The S1 motif domain-containing protein from Micrococcales poses a mixed chemical problem. Its site combines an exposed strand edge, a hydrophobic patch beside a helix and a tryptophan-bearing loop, with acidic and basic side chains scattered among them. A binder must cover the greasy parts while accommodating the charges.

Target sequence: MDPDWIEHRRSDDRERVGWMKPVDDGFVAIDLLGRPRTGVVDWLHAEETLDALGIGYLADPYELRLESGDWLRVRIAEVSSASVRVKKDDWGDMSAPQIYYEVPFPVHEDLLRSLSRPDGR

Starting minibinder, 71 residues: GELEEFTIRLRSGRVFRFLAPRDADRYLEVYREGGEPFLLVIFIDTLPDGTKRFTYYEYRVTEEEAEELLR

All structures and binding outcomes here come from computation, not experiment. Each mutant is built on the running best, initially the starting design, and its swaps carry forward only if it improves on it. Swapped residues belong to the binder, and the partners they touch belong to the target.

## Mutant 1

Glu29 to Asp shortens a side chain that forms salt bridges with target Arg75 and Arg117. Following this swap, the target is predicted to be bound about as well as by the running best. Asp29 makes no steady contact, suggesting that those bridges contribute little.

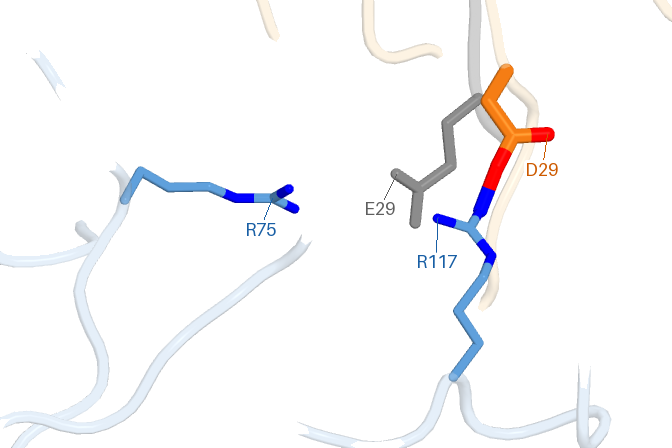
Glu29 to Asp beside target Arg75 and Arg117, with the old side chain gray, the new one orange and target residues blue. Dashes in these pictures mark polar contacts in a single prediction; some don't hold up in repeat predictions, and the text doesn't count them.

## Mutant 2

Phe38 to Tyr changes a ring grazing target Trp91; Tyr56 to Val removes one that lies against Arg75 and Ile76 and hydrogen-bonds to the latter's backbone. The computed binding call is a loss. Tyr38 settles against Trp91, but Val56 hardly reaches Arg75, probably leaving the target strand poorly covered.

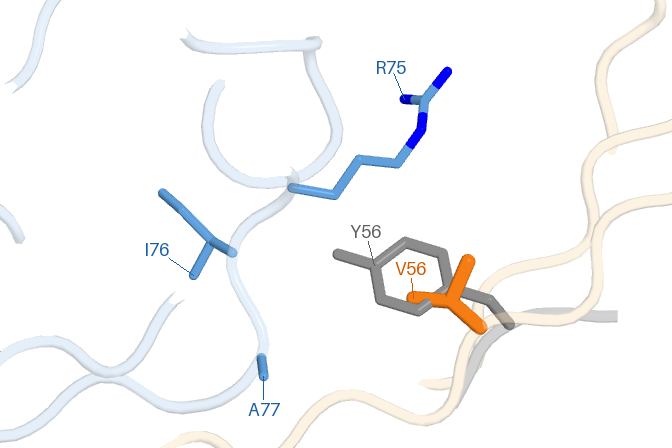
Tyr56 to Val beside target Arg75, Ile76 and Ala77.

## Mutant 3

Glu33 to Asp and Phe38 to Tyr alter neighbors of target Trp91, while Glu58 to Lys replaces a hydrogen-bond partner of Gly92. These swaps leave predicted binding essentially unchanged. Asp33 only brushes Trp91 and Tyr38 loses touch, but Lys58 rests on Trp91, perhaps compensating.

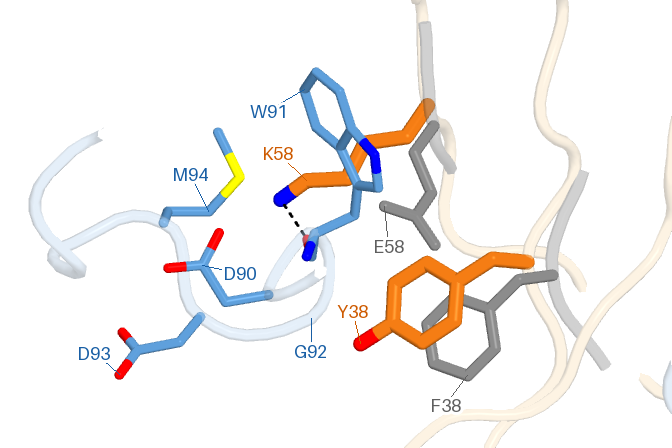
Glu58 to Lys and Phe38 to Tyr beside target Asp90 through Met94.

## Mutant 4

Glu33 to Arg reverses a charge lying against target Trp91. The target is expected to be bound about as well as before. Arg33 also leans on Trp91, so this contact apparently accepts either charge.

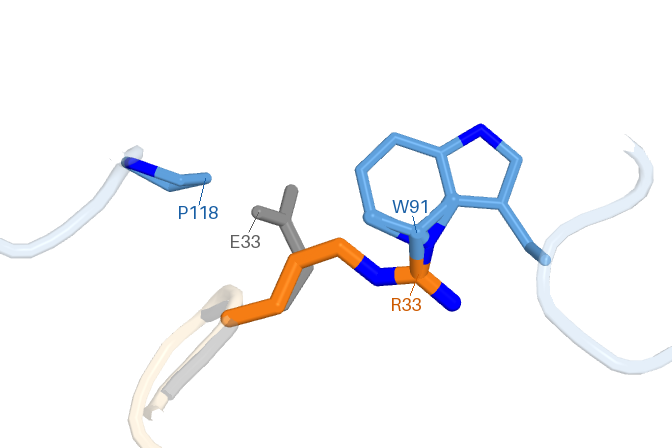
Glu33 to Arg near target Trp91 and Pro118, with the old binder overlaid on the new pose.

## Mutant 5

Asp49 to Tyr changes a loop residue that skims target Arg16. The modelled binding call is no change. Tyr49 also merely skims Arg16, and probably sits too far out to matter.

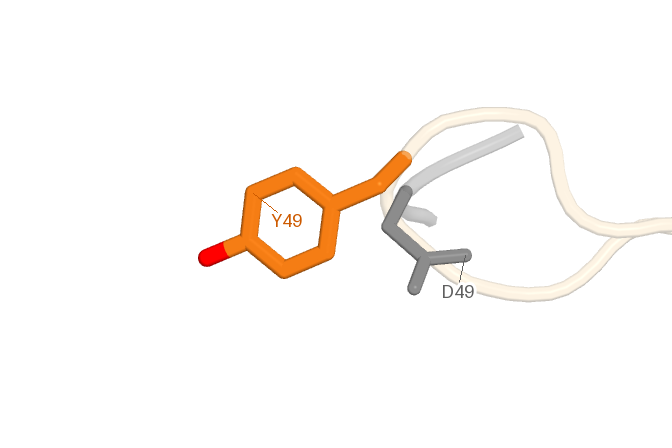
Asp49 to Tyr, with no target residue close enough to draw.

## Mutant 6

Leu40 to Asn puts a polar group at a glancing contact with target Arg75. The swap leaves computed binding about the same. Asn40 stays equally peripheral, which may explain the tolerance.

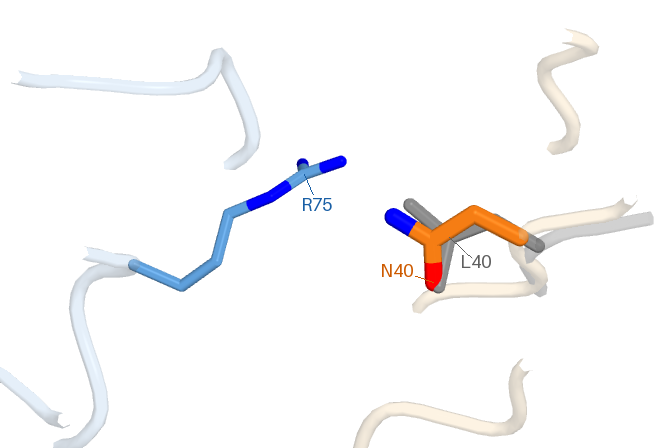
Leu40 to Asn beside target Arg75.

## Mutant 7

Tyr56 to Phe keeps the ring lying against target Arg75 and Ile76 but removes the hydroxyl bonded to Ile76's backbone. Following this swap, the target is predicted to be bound better, making this the running best. Phe56 covers Arg75 and Ala77. A buried hydroxyl must repay the cost of shedding water, and this one's hydrogen bond may not have done so.

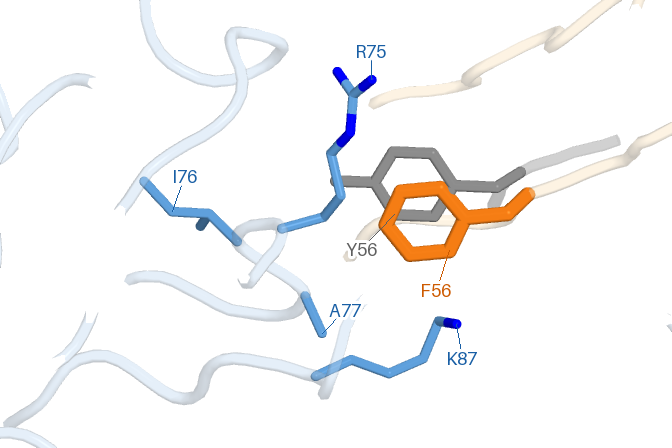
Tyr56 to Phe beside target Arg75, Ile76, Ala77 and Lys87.

## Mutant 8

Thr51 to Leu changes a contact with target Glu78 and Ser80. Phe54 to Val shrinks a residue that touches Leu58 and Ile76 through Glu78 and pairs its backbone with Ala77. The predicted binding call is a large loss. No reliable bound arrangement emerges; losing the central ring is a plausible cause, though the swaps cannot be separated.

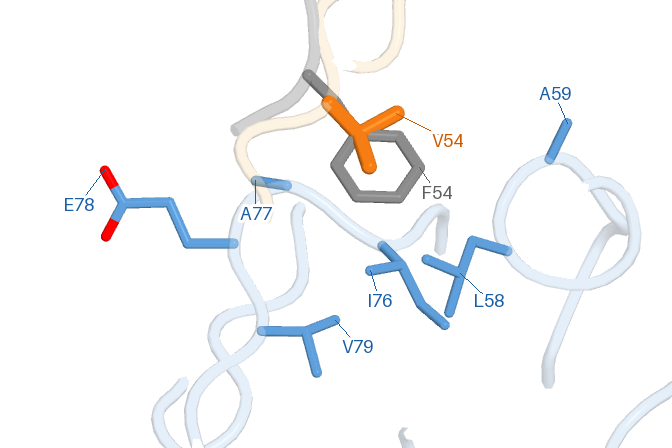
Phe54 to Val with target Leu58, Ala59 and Ile76 through Val79.

## Mutant 9

Glu33 to Arg, Ile42 to Leu and Gly50 to Ser alter contacts with target Trp91, Ala59 and, faintly, Arg16 and Val79. Together they greatly weaken predicted binding. Arg33 bridges to Asp89 but approaches positive Arg73 and Arg75, Leu42 still touches Ala59, and Ser50 hydrogen-bonds to Arg9. Binder Tyr31 and Phe38 lose contacts with Gly92. Arg33 alone was tolerated earlier, so the other swaps or the combination may be responsible.

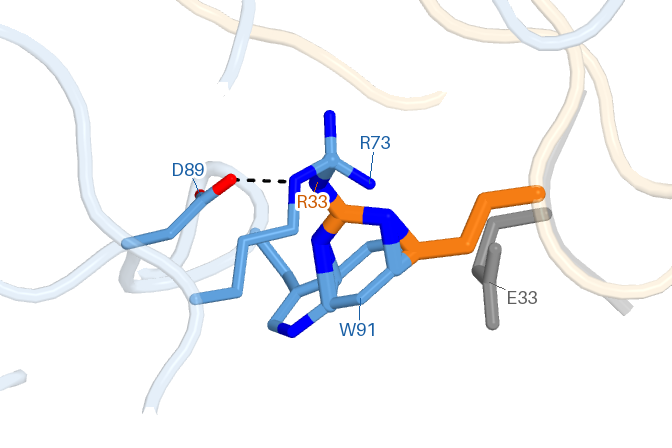
Glu33 to Arg near target Arg73, Asp89 and Trp91, with the old binder overlaid on the new pose.

## Mutant 10

Phe38 to Met, Phe54 to Ile and Phe56 to Leu replace rings touching target Gly92, Leu58 and the strand from Arg75 to Glu78. The target is expected to be bound worse than by the running best. Met38 only grazes the Trp91 loop, Ile54 keeps its backbone pairing but loses Leu58 and Glu78, and Leu56 loses Ala77. Hydrophobicity without the rings' breadth seems insufficient.

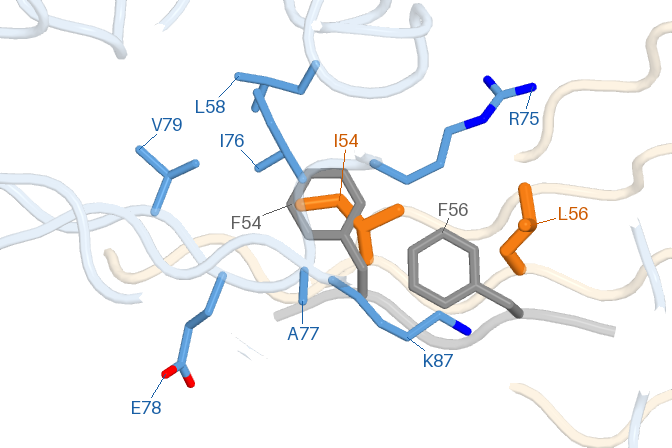
Phe54 to Ile and Phe56 to Leu beside target Leu58, Arg75 through Val79, and Lys87.

## Mutant 11

Tyr27 to Phe changes a ring on target Gly56 and Ala59; Lys52 to Leu replaces a residue that bridges to Glu15 and pairs with Val79's backbone. The computed binding call is a gain, and both swaps carry forward. Phe27 also reaches Ile55, while Leu52 keeps the Val79 pairing without the salt bridge. Less polar side chains plausibly suit this hydrophobic patch, though neither earns separate credit.

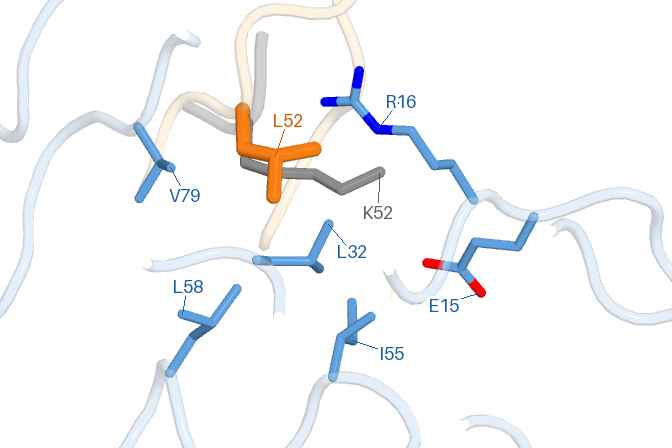
Lys52 to Leu among target Glu15, Leu32, Ile55 and Val79.

## Mutant 12

Glu33 to Asp changes a contact with target Trp91, while Phe38 to Ile and Glu58 to Lys change contacts with Gly92. They leave modelled binding roughly unchanged. Asp33 withdraws from Trp91, Ile38 retains Gly92, and Lys58 bridges to Asp90 and touches Met94. Gains and losses around this loop may cancel.

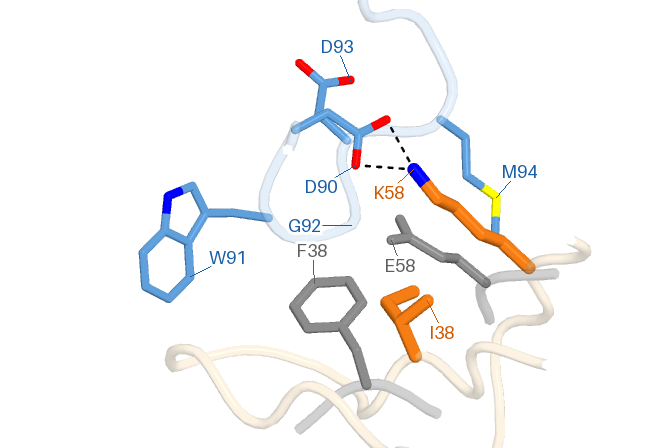
Glu58 to Lys and Phe38 to Ile beside target Asp90 through Met94.

## Mutant 13

Glu29 to Gln, Leu52 to Ala and Glu58 to Thr replace partners of target Arg75, Val79 and Gly92, respectively. Following these swaps, the target is predicted to be bound far worse. The binder shifts, Gln29 and Thr58 find no lasting partners, and Ala52's backbone bonds to Arg16 instead of Val79. Disrupted strand pairing may contribute to the damage.

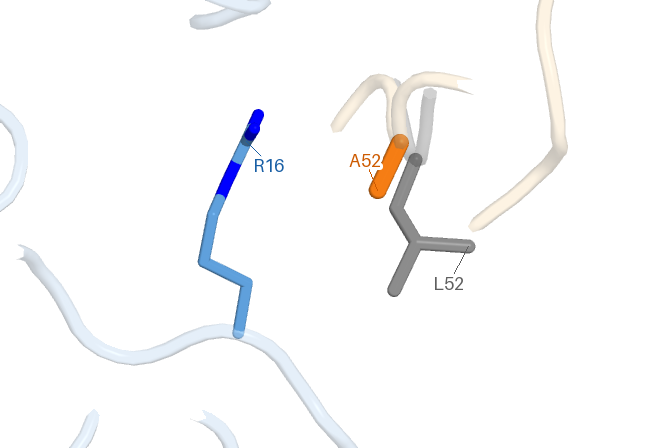
Leu52 to Ala near target Arg16, with the old binder overlaid on the new pose.

## Mutant 14

Phe27 to Trp enlarges the ring on the target helix, Tyr31 to Arg replaces a partner of Trp91 and Gly92, and Gly50 to Gln adds a side chain where the backbone bonds to Arg16. The computed binding call is a large loss. Gln50 gains hydrogen bonds to Glu7 and Arg9, but Trp27 loses Ile55 and Arg31 sits near Arg75. Repulsion and poorer packing could both contribute.

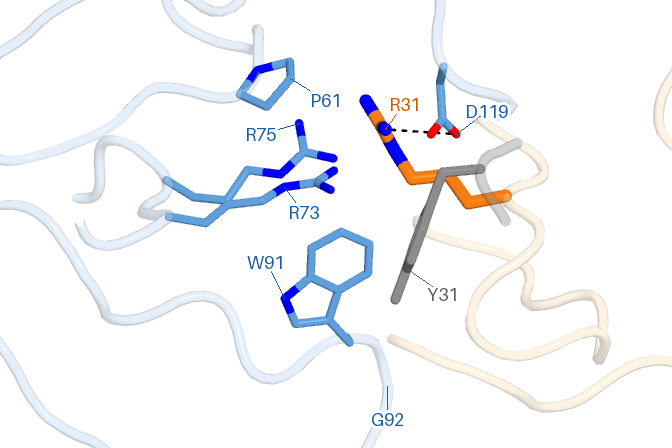
Tyr31 to Arg among target Arg73, Arg75, Trp91 and Gly92.

## Mutant 15

Glu33 to Arg, Gly50 to Asp and Glu58 to Tyr replace partners of target Trp91, Arg16 and Gly92, respectively. Together they strengthen predicted binding, and all enter the running best. Arg33 hydrogen-bonds to the backbone of Trp91 and Gly92, Tyr58 lies against both, and Asp50 bridges to Arg9 despite nearby Glu7. A closer grip on the loop and the new salt bridge may share the credit.

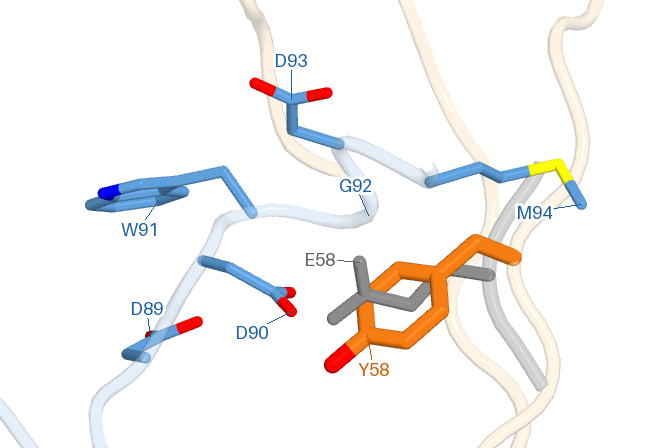
Glu58 to Tyr beside target Asp89 through Met94.

## Mutant 16

Leu52 to Ile moves the side-chain branch toward a backbone paired with target Val79. The target is expected to be bound worse than by the running best. The pairing survives, but binder Phe54 loses Glu78 and Val79, and binder Phe56 loses Ala77. The new shape seems to unsettle packing farther along the strand.

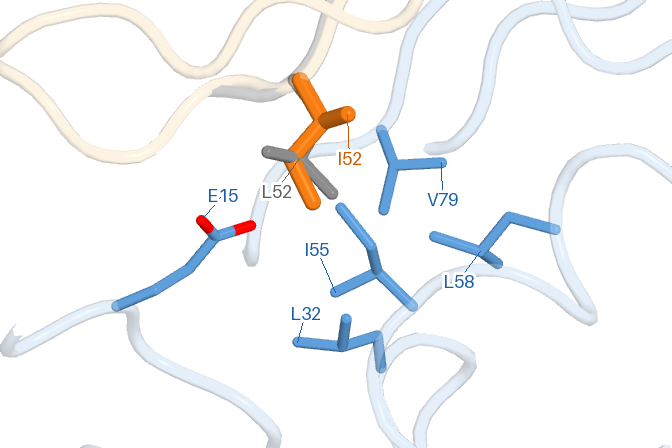
Leu52 to Ile among target Leu32, Ile55, Leu58 and Val79.

## Mutant 17

Tyr31 to Leu replaces a partner of target Trp91, Arg53 to Glu reverses a charge paired with Glu78, and Phe56 to Arg replaces the ring against Arg75, Ala77 and Lys87. The modelled binding call is a heavy loss. Leu31 disengages, Glu53 faces Glu78, and Arg56 faces Arg75. Repulsion and lost loop contacts probably outweigh Arg56's new hydrogen bond to Ile76.

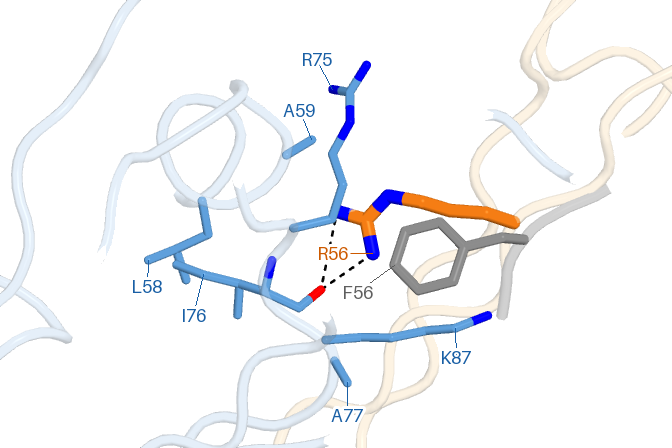
Phe56 to Arg beside target Arg75, Ile76, Ala77 and Lys87.

## Mutant 18

Leu40 to Gly removes a faint contact with target Arg75, Asp50 to Gly removes the Arg9 bridge, and Leu52 to Phe enlarges Val79's partner. These swaps sharply weaken computed binding. Gly40 touches nothing steadily, Gly50's backbone bonds to Arg16, and Phe52 reaches Arg16, Leu32, Ile55 and Val79. Binder Tyr31 and Arg33, however, lose hydrogen bonds to Trp91. The bulky ring may reseat the binder, or the glycines may loosen its sheet.

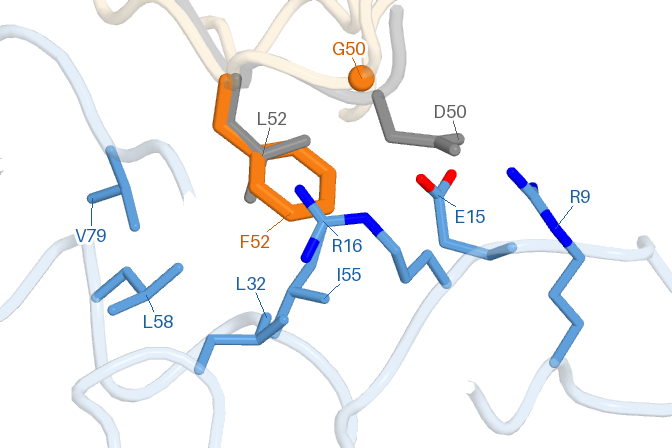
Leu52 to Phe and Asp50 to Gly among target Arg9, Arg16, Leu32, Ile55 and Val79.

## Mutant 19

Tyr31 to Arg and Tyr58 to Glu replace rings on target Trp91, while Phe56 to Tyr restores a hydroxyl near Arg75 and Ala77. Following these swaps, the target is predicted to be bound worse. Arg31 bridges to Asp89 but nears Arg73 and Arg75, Glu58 nears Asp89 and Asp90, and Tyr56 again bonds to Ile76. Like charges and the previously disfavored hydroxyl are plausible causes.

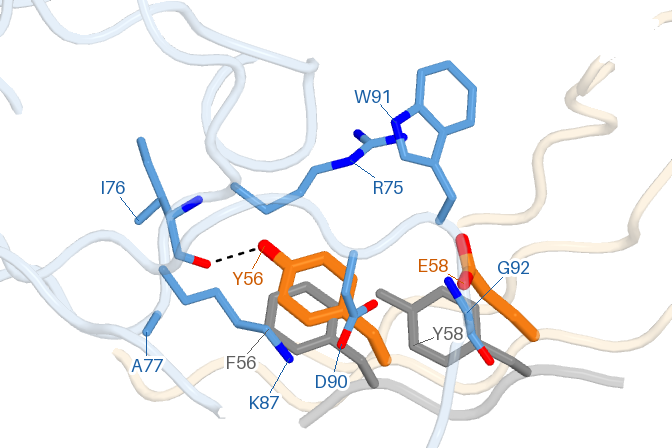
Phe56 to Tyr and Tyr58 to Glu beside target Arg75 through Ala77 and Asp90 through Gly92.

## What this target wants

The overall best is mutant 15, predicted to bind far better than the start, with a confidently modelled interface. It carries Tyr27 to Phe, Glu33 to Arg, Gly50 to Asp, Lys52 to Leu, Tyr56 to Phe and Glu58 to Tyr.

Final sequence: GELEEFTIRLRSGRVFRFLAPRDADRFLEVYRRGGEPFLLVIFIDTLPDDTLRFTFYYYRVTEEEAEELLR

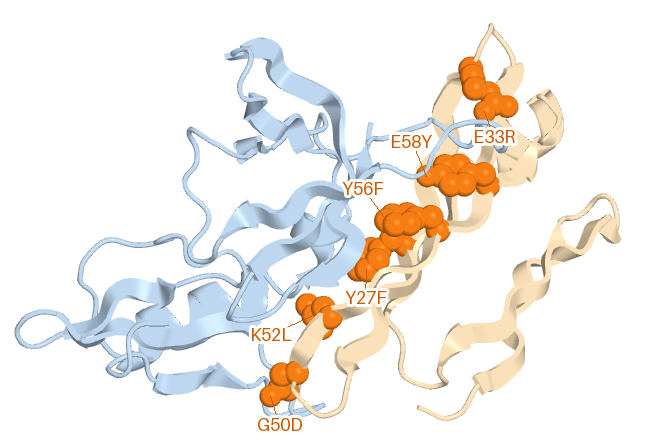
The final complex, with the target pale blue, the binder pale orange and side chains that differ from the start as orange spheres.

The predictions favor a binder strand whose positions 52 and 54 pair with the backbone of target Val79 and Ala77, presenting Leu52, Phe54 and Phe56. Single swaps support leucine over isoleucine at 52 and phenylalanine over tyrosine at 56; the other preferences are less certain because they come from combined swaps.

Around that core, the favored design lays Phe27 on the target helix and surrounds target Trp91 with aromatic Tyr31 and Tyr58 and hydrogen-bonding Arg33. Binder Asp50 and Arg53 complement the charges of target Arg9 and Glu78. Binder positions 29, 40 and 49 each tolerate the single swap tried.

The predictions discourage shrinking the central rings, departing from leucine's shape at 52, and placing arginine at 31 or 56 near target Arg75. They favor well-fitted nonpolar packing along the paired strand, even at the price of a hydrogen bond or salt bridge.